User: The target is an Hsp20/alpha crystallin family protein from Halobacteria: MSANGSAEPASFPFPTQVVYEASAERLRAAVDVAPAAMDDVTVEVGSRRLRFAVDRAGTDGHLGDETTTTDDQTLERTVTPLPPGLEFGADRHAFYNNGVLTVSLETES

The starting binder is a nanobody: QVQLQESGGGLVQAGGSLRLSCTTSGFRVIRNHMSWFRQAPGEEREFVGEISASEGLTRYADSVKGRFTISRDNAKNTFYLQMNSLKTEDTAVYYCARPFIFGSSANAGNNGGPWGQGTQVTVSS

Modelled complex:
């Protein structure tokens, strides 16, 4: 298979662990987003989706008559990590400490 | 550095309207997400509503649904909270925040985001 989806690890280069703890009815995730700062990190939680986004600064440069610009960009990954029939509940926590994002999400049927 | 500035608070009679602004700067993210919270004296900070650019949605706490509206001015990096049919129970300091966790039921105390100084809204009978 040669679909563009096979390049997802290269497009989100942050080590990621996602674990569903069925006995606790919680999903936990850890993402090493270093060297991104907290202000550059976003976690969005839908009904069944978990999306990590890390913003990376662009660059501006000038070469002769041209301006060379690298736009700011968002590096992102979306997972649907729950068994069928479950959704994320209301108790949702995320913490950022020294470049590590930790997420803890209640689940419910 | 991300900066958030709330404005537009004041004294208003019950049944009146007021429009708060949240001006943002320093964001690297081209998508803008914003939440409004409020805190009355002696109370915990309460979620009011949010706008999620990636979902294209607005969401509100039940206590304000139908009376409050969040909007964004695409040109100005400014978010608004339009408050109509104000009640004395709406008296609080109002904060905008960019919490780094978004969703239908975010816990504000665990989002870790910076908070501004807020803007006082006082609703008199």
């Amino acid at each position: 298979m040669s679909a563009n989806g096979s390049a997802e690890p290269a497009s989100f280069p942050f080590p990621t662990q996602v674990v569903y703890e069925a006995s606790a009815e919680r999903l936990r995730a850890a993402v090493d987003v270093a060297p991104a700062a907290m202000d550059d990190v976003t976690v969005e939680v839908g009904s069944r989706r978990l999306r990590f986004a890390v913003d990376r600064a662009g660059t501006d440069g000038h070469l002769g008559d041209e301006t060379t610009t690298t736009d700011d960009q968002t590096l992102e990954r979306t997972v649907t990590p729950l068994p069928p029939g479950l959704e994320f509940g209301a108790d949702r926590h995320a913490f950022y400490n020294n470049g590590v994002l930790t997420v803890s999400l209640e689940t419910e049927s | 550095q991300v900066q958030l500035q709330e404005s537009g608070g004041g004294l208003v009679q019950a049944g009146g309207s007021l429009r708060l602004s949240c001006t943002t700067s320093g964001f690297r993210v081209i998508r803008n997400h914003m939440s409004w919270f409020r805190q009355a004296p002696g109370e915990e900070r309460e979620f009011v509503g949010e706008i999620s650019a990636s979902e294209g949605l607005t969401r509100y706490a039940d206590s304000v649904k139908g009376r409050f509206t969040i909007s964004r001015d695409n040109a100005k990096n400014t978010f608004y909270l339009q408050m109509n049919s104000l009640k004395t129970e709406d008296t609080a300091v109002y904060y905008c925040a960019r919490p780094f966790i978004f969703g239908s039921s975010a816990n504000a105390g665990n989002n870790g985001g910076p908070w501004g100084q807020g803007t006082q809204v006082t609703v008199s009978s």

How does it sit on the target?

Expert: It has no reliably predicted position. All structures and binding effects discussed here are computed, not measured. Numbering runs sequentially along each chain, without an antibody scheme, and each mutant is built on and compared with the incumbent, the best design so far.

User: How do E55Y and F100K alter recognition of the target?

Expert: Predicted recognition worsens. The binder loses an acid in CDR2 and trades an aromatic ring for a positive charge in CDR3. Neither design settles into a dependable pose, so contacts cannot explain the loss.

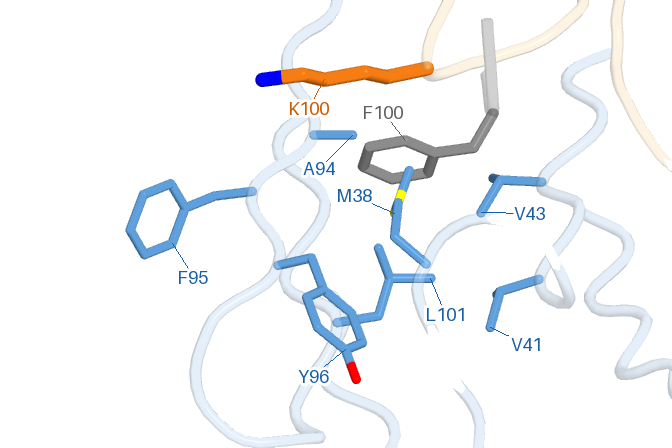
F100K beside target Met38, Val41, Phe95 and Leu101, with the old side chain gray, the new one orange and target residues blue. Each close-up shows one of several predicted models, with close polar atoms joined by dashes; the text counts only contacts that most of the models share.

User: Does the mutant with I101P and N110I bind less or more avidly?

Expert: Less avidly, by prediction. Proline restricts the CDR3 backbone and isoleucine replaces a polar amide, but without a trustworthy pose the cause stays open.

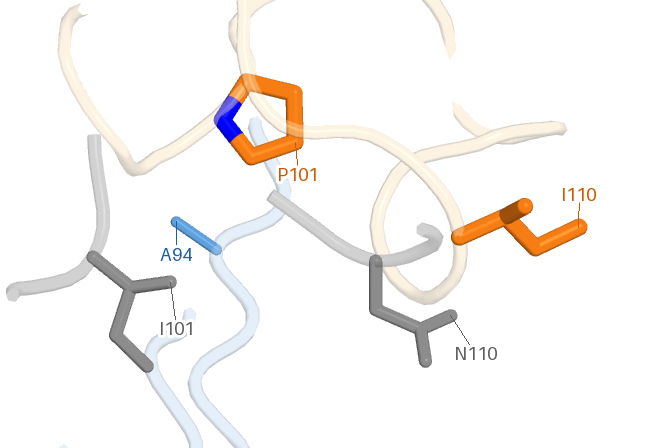
I101P and N110I with target Ala94, the old binder laid onto the new pose.

User: R28K with G103A: good or bad for binding?

Expert: Bad; predicted binding drops. Lys28 keeps the positive charge in CDR1, and Ala103 adds a methyl group to CDR3. The binder's placement remains too uncertain to say which matters.

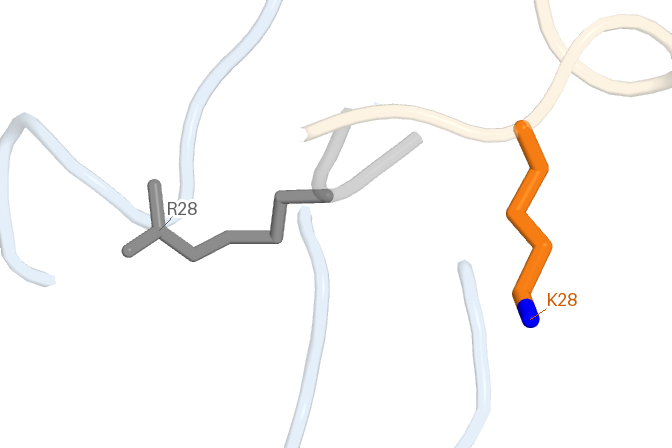
R28K, the old binder laid onto the new pose, with no target residue near enough to draw.

User: Is binding lower or higher after V29Y and S54P?

Expert: Neither; it is predicted to be about the same, so the starting design stays. In CDR1, Tyr29 lies against target Asp39, Asp40 and Asp55 and hydrogen-bonds to Asp40, while CDR2's Pro54 finds no lasting partner. Reaching this acidic patch brings the pair no clear benefit.

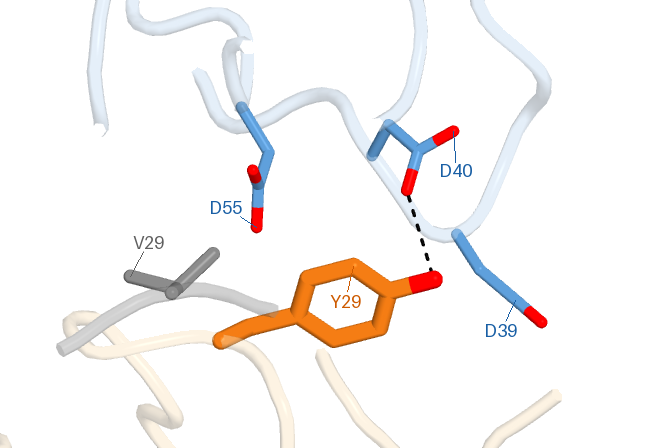
V29Y with target Asp39, Asp40 and Asp55.

User: Explain briefly how R31H and F100L change binding.

Expert: They boost predicted binding, and this mutant becomes the incumbent. The binder now has a defined pose, with CDR3's Leu100 nestled against target Val41, Ala94, Phe95 and Leu101 and its backbone hydrogen-bonded to that of target Val43. A branched aliphatic side chain may fit these hydrophobic strand residues better than a broad ring. Binder His31 makes no consistent contact, so leucine is the likelier contributor, though the two arrive together.

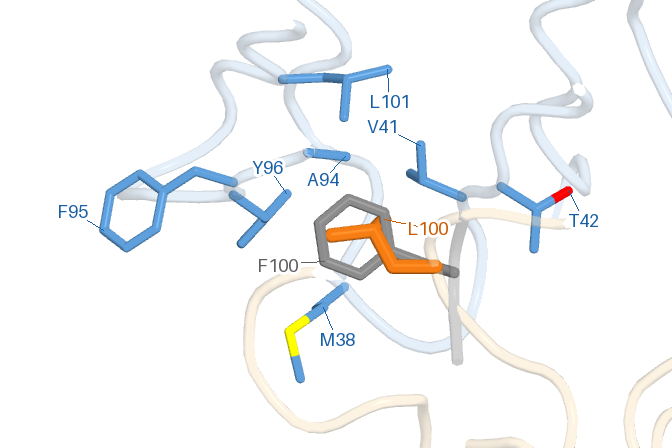
F100L among target Val41, Ala94, Phe95 and Leu101.

User: Which binds more tightly, the incumbent or a mutant with A108N and G112Y?

Expert: The mutant, in the predictions, so both substitutions carry forward. Neither CDR3 position had a stable contact before; Asn108 still has none, and Tyr112 only grazes target Met38. Elsewhere, binder Arg98 gains a hydrogen bond to target Thr42, which suggests an indirect effect through loop shape.

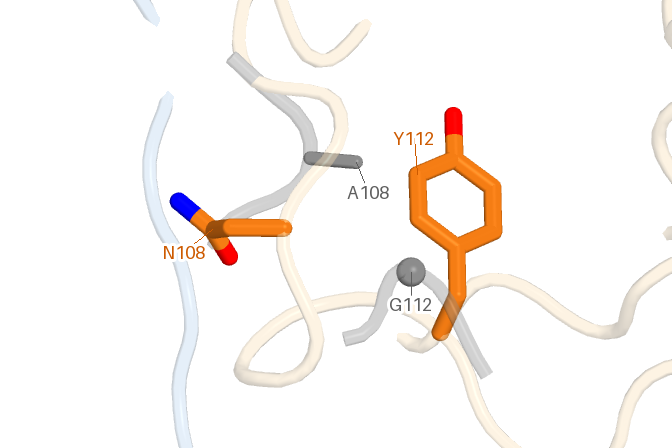
A108N and G112Y, the old binder laid onto the new pose, with no target residue near enough to draw.

User: What do G103I and S104G do to recognition?

Expert: Predicted recognition worsens sharply, and the pose becomes uncertain. In the incumbent's CDR3, Gly103 brushes target Ala90 and Arg92, and Ser104 hydrogen-bonds to that arginine's backbone. Isoleucine may crowd the loop, while glycine removes the serine hydroxyl.

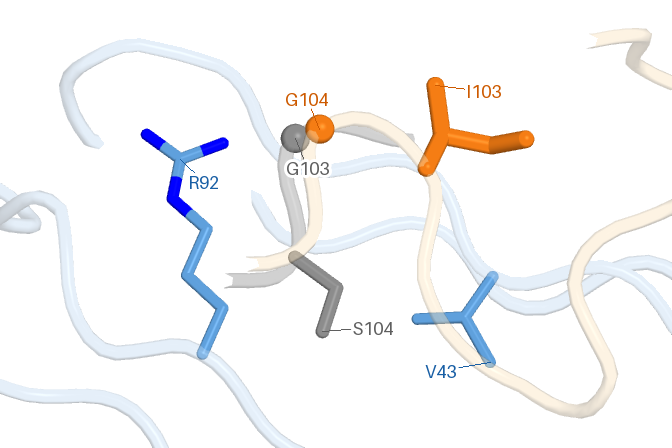
G103I and S104G with target Val43 and Arg92, the mutant laid onto the earlier pose.

User: With S54N and I101E, is binding less or more avid?

Expert: Far less avid, as modelled, with no dependable pose. Binder Ser54 had a hydrogen bond to target Glu44, and binder Ile101 rested on target Val43, Val45 and Ala94. Burying a carboxylate in that nonpolar patch is probably costly, though asparagine may also upset the hydrogen bond.

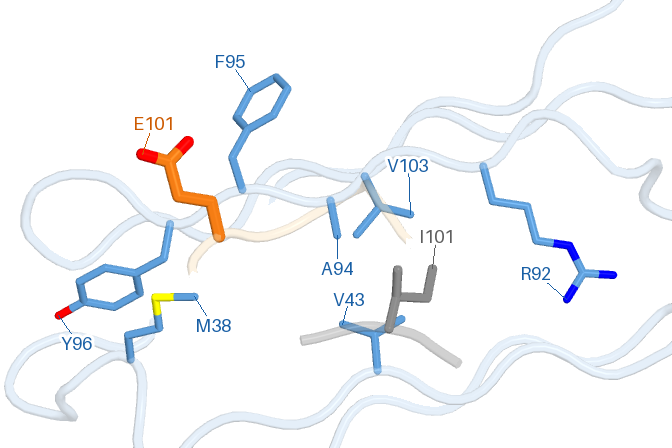
I101E with target Val43, Arg92, Ala94 and Val103, the mutant laid onto the earlier pose.

User: R28T plus L100F: good idea or bad?

Expert: Bad; predicted binding falls steeply and the binder loses its defined placement. Its Arg28 has no regular partner in the incumbent, whereas its Leu100 touches target Met38, Val41, Ala94, Phe95 and Tyr96. Phenylalanine again coincides with an uncertain pose, supporting the inference that shape matters here as well as hydrophobicity.

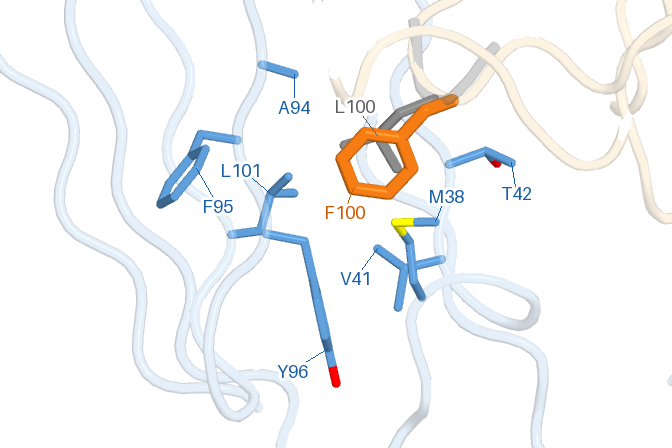
L100F among target Met38, Val41, Ala94, Phe95 and Tyr96.

User: Is binding lower or higher with E55R and L100N?

Expert: Much lower, by prediction, and no reliable pose emerges. The charge reversal affects a CDR2 residue with no persistent contact. Asparagine is close to leucine in size, but its polar amide presumably suits the hydrophobic site around binder position 100 poorly.

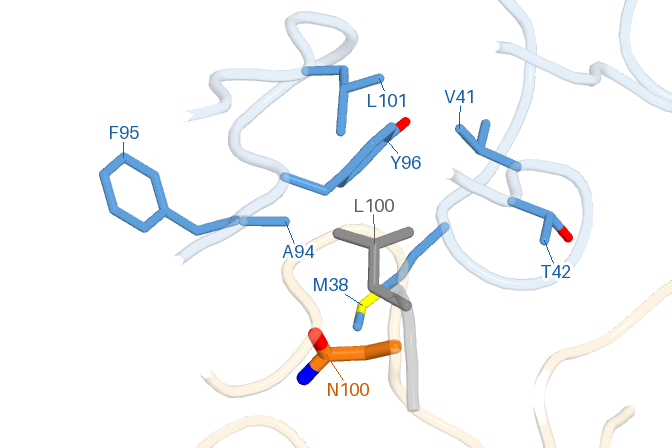
L100N with target Met38, Val41 and Phe95, the mutant laid onto the earlier pose.

User: How do N32H and L100D change binding?

Expert: They severely erode predicted binding, leaving the pose unresolved. CDR1's Asn32 only skimmed target Thr42, while aspartate puts a charge where binder Leu100 made nonpolar contacts. Losing leucine is the more plausible cause, although histidine may contribute.

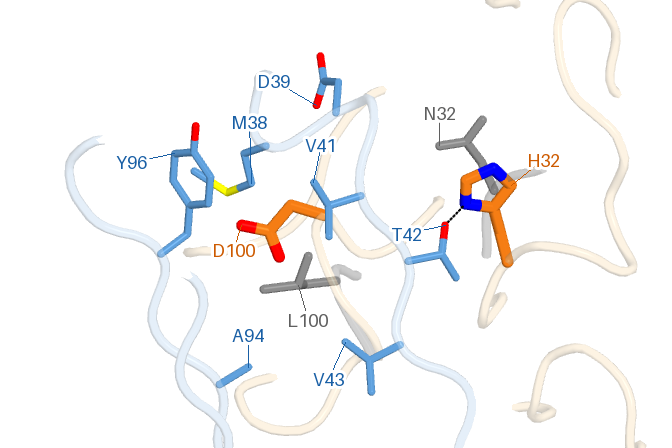
L100D and N32H with target Met38, Val41, Thr42 and Ala94.

User: Compare the mutant carrying R28T and R98K with the incumbent: which binds more tightly?

Expert: The mutant is predicted to, and it takes over. Binder position 28 has no stable contact either way. In CDR3, Lys98 keeps arginine's packing against target Asp39 and its hydrogen bonds to target Thr42 and the Val41 backbone, but loses the one to the Asp39 backbone. Either positive side chain suits this acidic neighbourhood, so the contacts do not explain the gain.

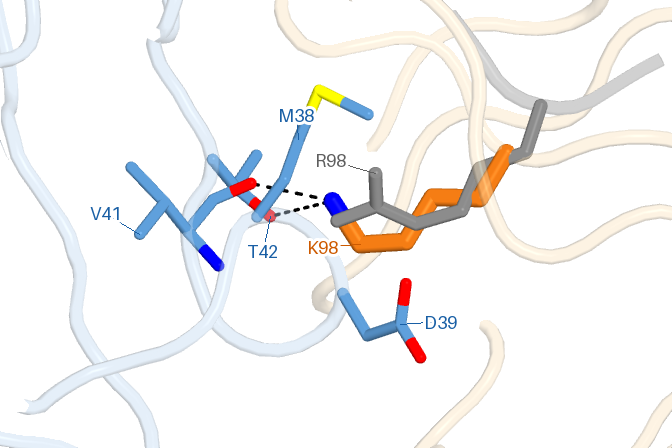
R98K with target Met38, Asp39, Val41 and Thr42.

User: How do I101L and N110D alter recognition?

Expert: It becomes far worse in the predictions. Binder Leu101 still meets target Val43 and Ala94, but gives up Val45 for Arg92 and His93. Binder Asp110 loses asparagine's faint touch on target Phe95, while binder Ser105 gains a hydrogen bond to the target's Arg92 backbone. Isoleucine's branching may be what reaches Val45, but this pair does not isolate it.

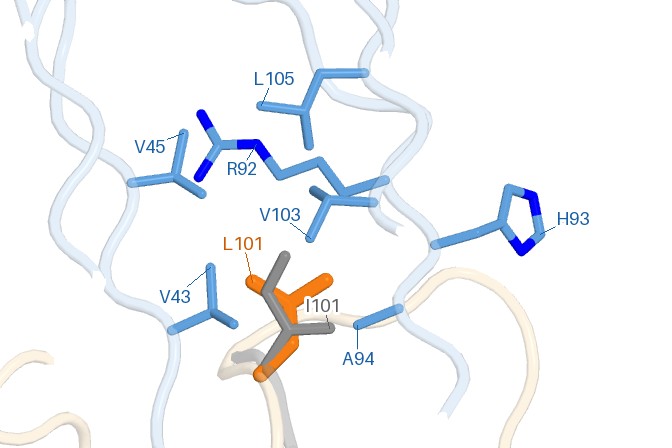
I101L with target Val43, Val45, Arg92, His93 and Ala94.

User: Does a mutant with A53K and N110R bind less or more avidly?

Expert: Far less avidly, as computed, with no settled pose. CDR2's Ala53 sat against target Glu44, and CDR3's Asn110 lightly met target Phe95. Lysine might seem a natural partner for glutamate, but either long, charged replacement may lack room.

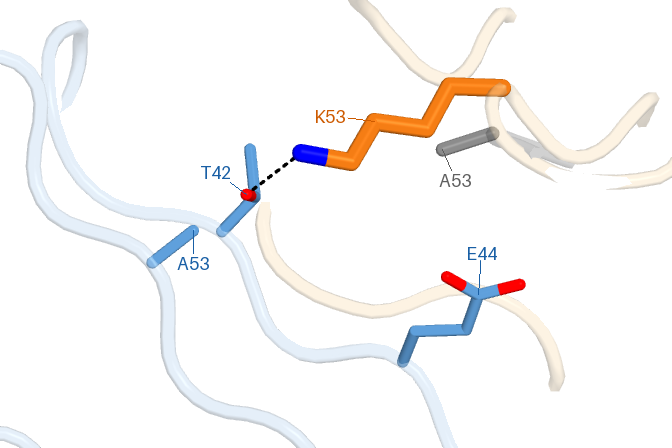
Binder A53K with the target's Thr42, Glu44 and Ala53.

User: H33Q and N111Y: good or bad for binding?

Expert: Bad; expected binding drops greatly. In CDR1, Gln33 preserves histidine's contact with target Thr42 and hydrogen bond to the Val43 backbone, but not its packing on Glu44. Binder Asn111 grazed target Met38, Ala94 and Phe95; tyrosine grazes only Met38. Binder Leu100 also trades target Tyr96 for Leu101, and binder Pro114 leaves target Asp39, suggesting a wider disturbance of the fit.

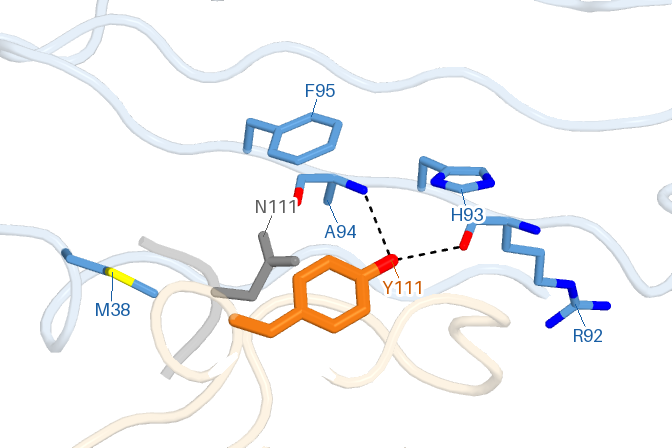
N111Y with target Met38, His93, Ala94 and Phe95.

User: Is binding lower or higher after H33N and S104Y?

Expert: Much lower, by prediction. Binder Asn33 holds the hydrogen bond to the target's Val43 backbone but loses the packing on Thr42 and Glu44. Binder Tyr104 lies against target Arg92 and His93, giving up serine's bond to the Arg92 backbone, and binder Leu100 loses target Met38 and Tyr96. New hydrogen bonds, from binder His31 to target Arg51 and from binder Ser52 and Glu55 to target Glu44, apparently cannot compensate.

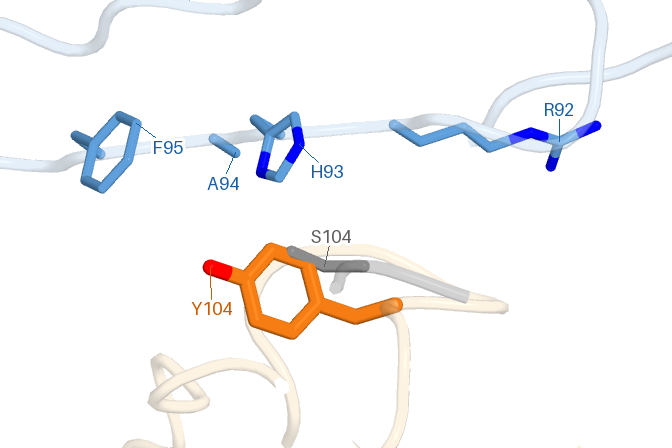
S104Y with target Arg92, His93, Ala94 and Phe95.

User: Explain briefly what A106D and N110D do to binding.

Expert: They boost predicted binding, and both are kept. Where CDR3's Ala106 had no lasting contact, Asp106 hydrogen-bonds to target His93 and rests against His93 and Phe95. Binder Phe102 and Ser105 gain hydrogen bonds to target Arg92, and binder Leu100 exchanges target Tyr96 for Leu101. Binder Asp110 again loses the light touch on Phe95, so Asp106 looks the likelier contributor, though it is never tested alone.

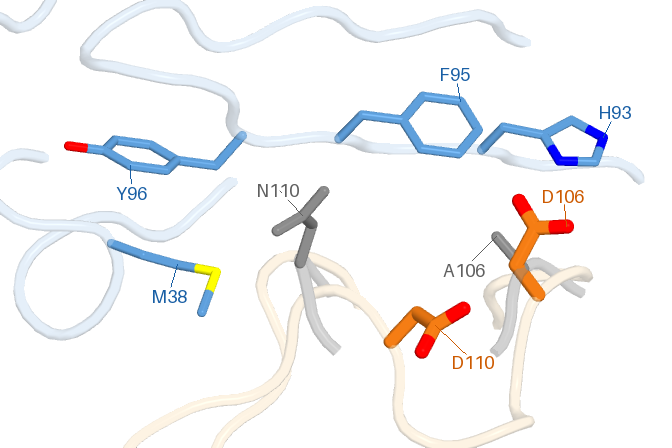
A106D and N110D with target Met38, His93, Phe95 and Tyr96.

User: Which design is best overall?

Expert: The one carrying R28T, R31H, R98K, F100L, A106D, A108N, N110D and G112Y: QVQLQESGGGLVQAGGSLRLSCTTSGFTVIHNHMSWFRQAPGEEREFVGEISASEGLTRYADSVKGRFTISRDNAKNTFYLQMNSLKTEDTAVYYCAKPLIFGSSDNNGDNYGPWGQGTQVTVSS

It is predicted to bind far better than the start, with a confidently modelled interface.

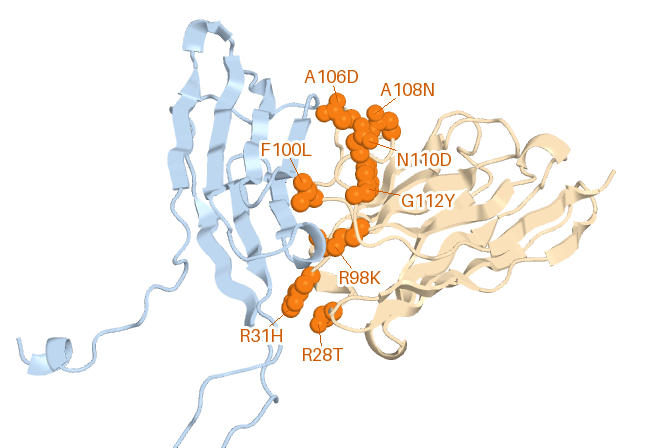
The whole final complex, with the target pale blue, the binder pale orange and side chains that differ from the start as orange spheres.

User: What does this target want from a binder?

Expert: The predictions favor a binder that engages two target strands, Val41 to Val45 and Arg92 to Tyr96, with aliphatic side chains at the centre. Binder Leu100 supplies hydrophobic packing and a backbone hydrogen bond to target Val43, while binder Ile101 reaches target Val45.

Polar contacts surround that core. Along the first strand, binder Asn32, His33 and Lys98 hydrogen-bond to target Thr42 or the neighbouring backbone, and the binder's small Ala53 and Ser54 meet target Glu44. Along the second, binder Ser104 and Ser105 hold the target's Arg92 backbone, binder Asp106 pairs with target His93, and binder Asn111 lies on target Phe95.

In the binder, the predictions argue against phenylalanine, polar or charged residues at 100, against proline, glutamate or leucine at 101, against swapping His33 for an amide, and against added bulk at 53, 103, 104 or 111. Since every mutant pairs two substitutions, each of these preferences remains an inference.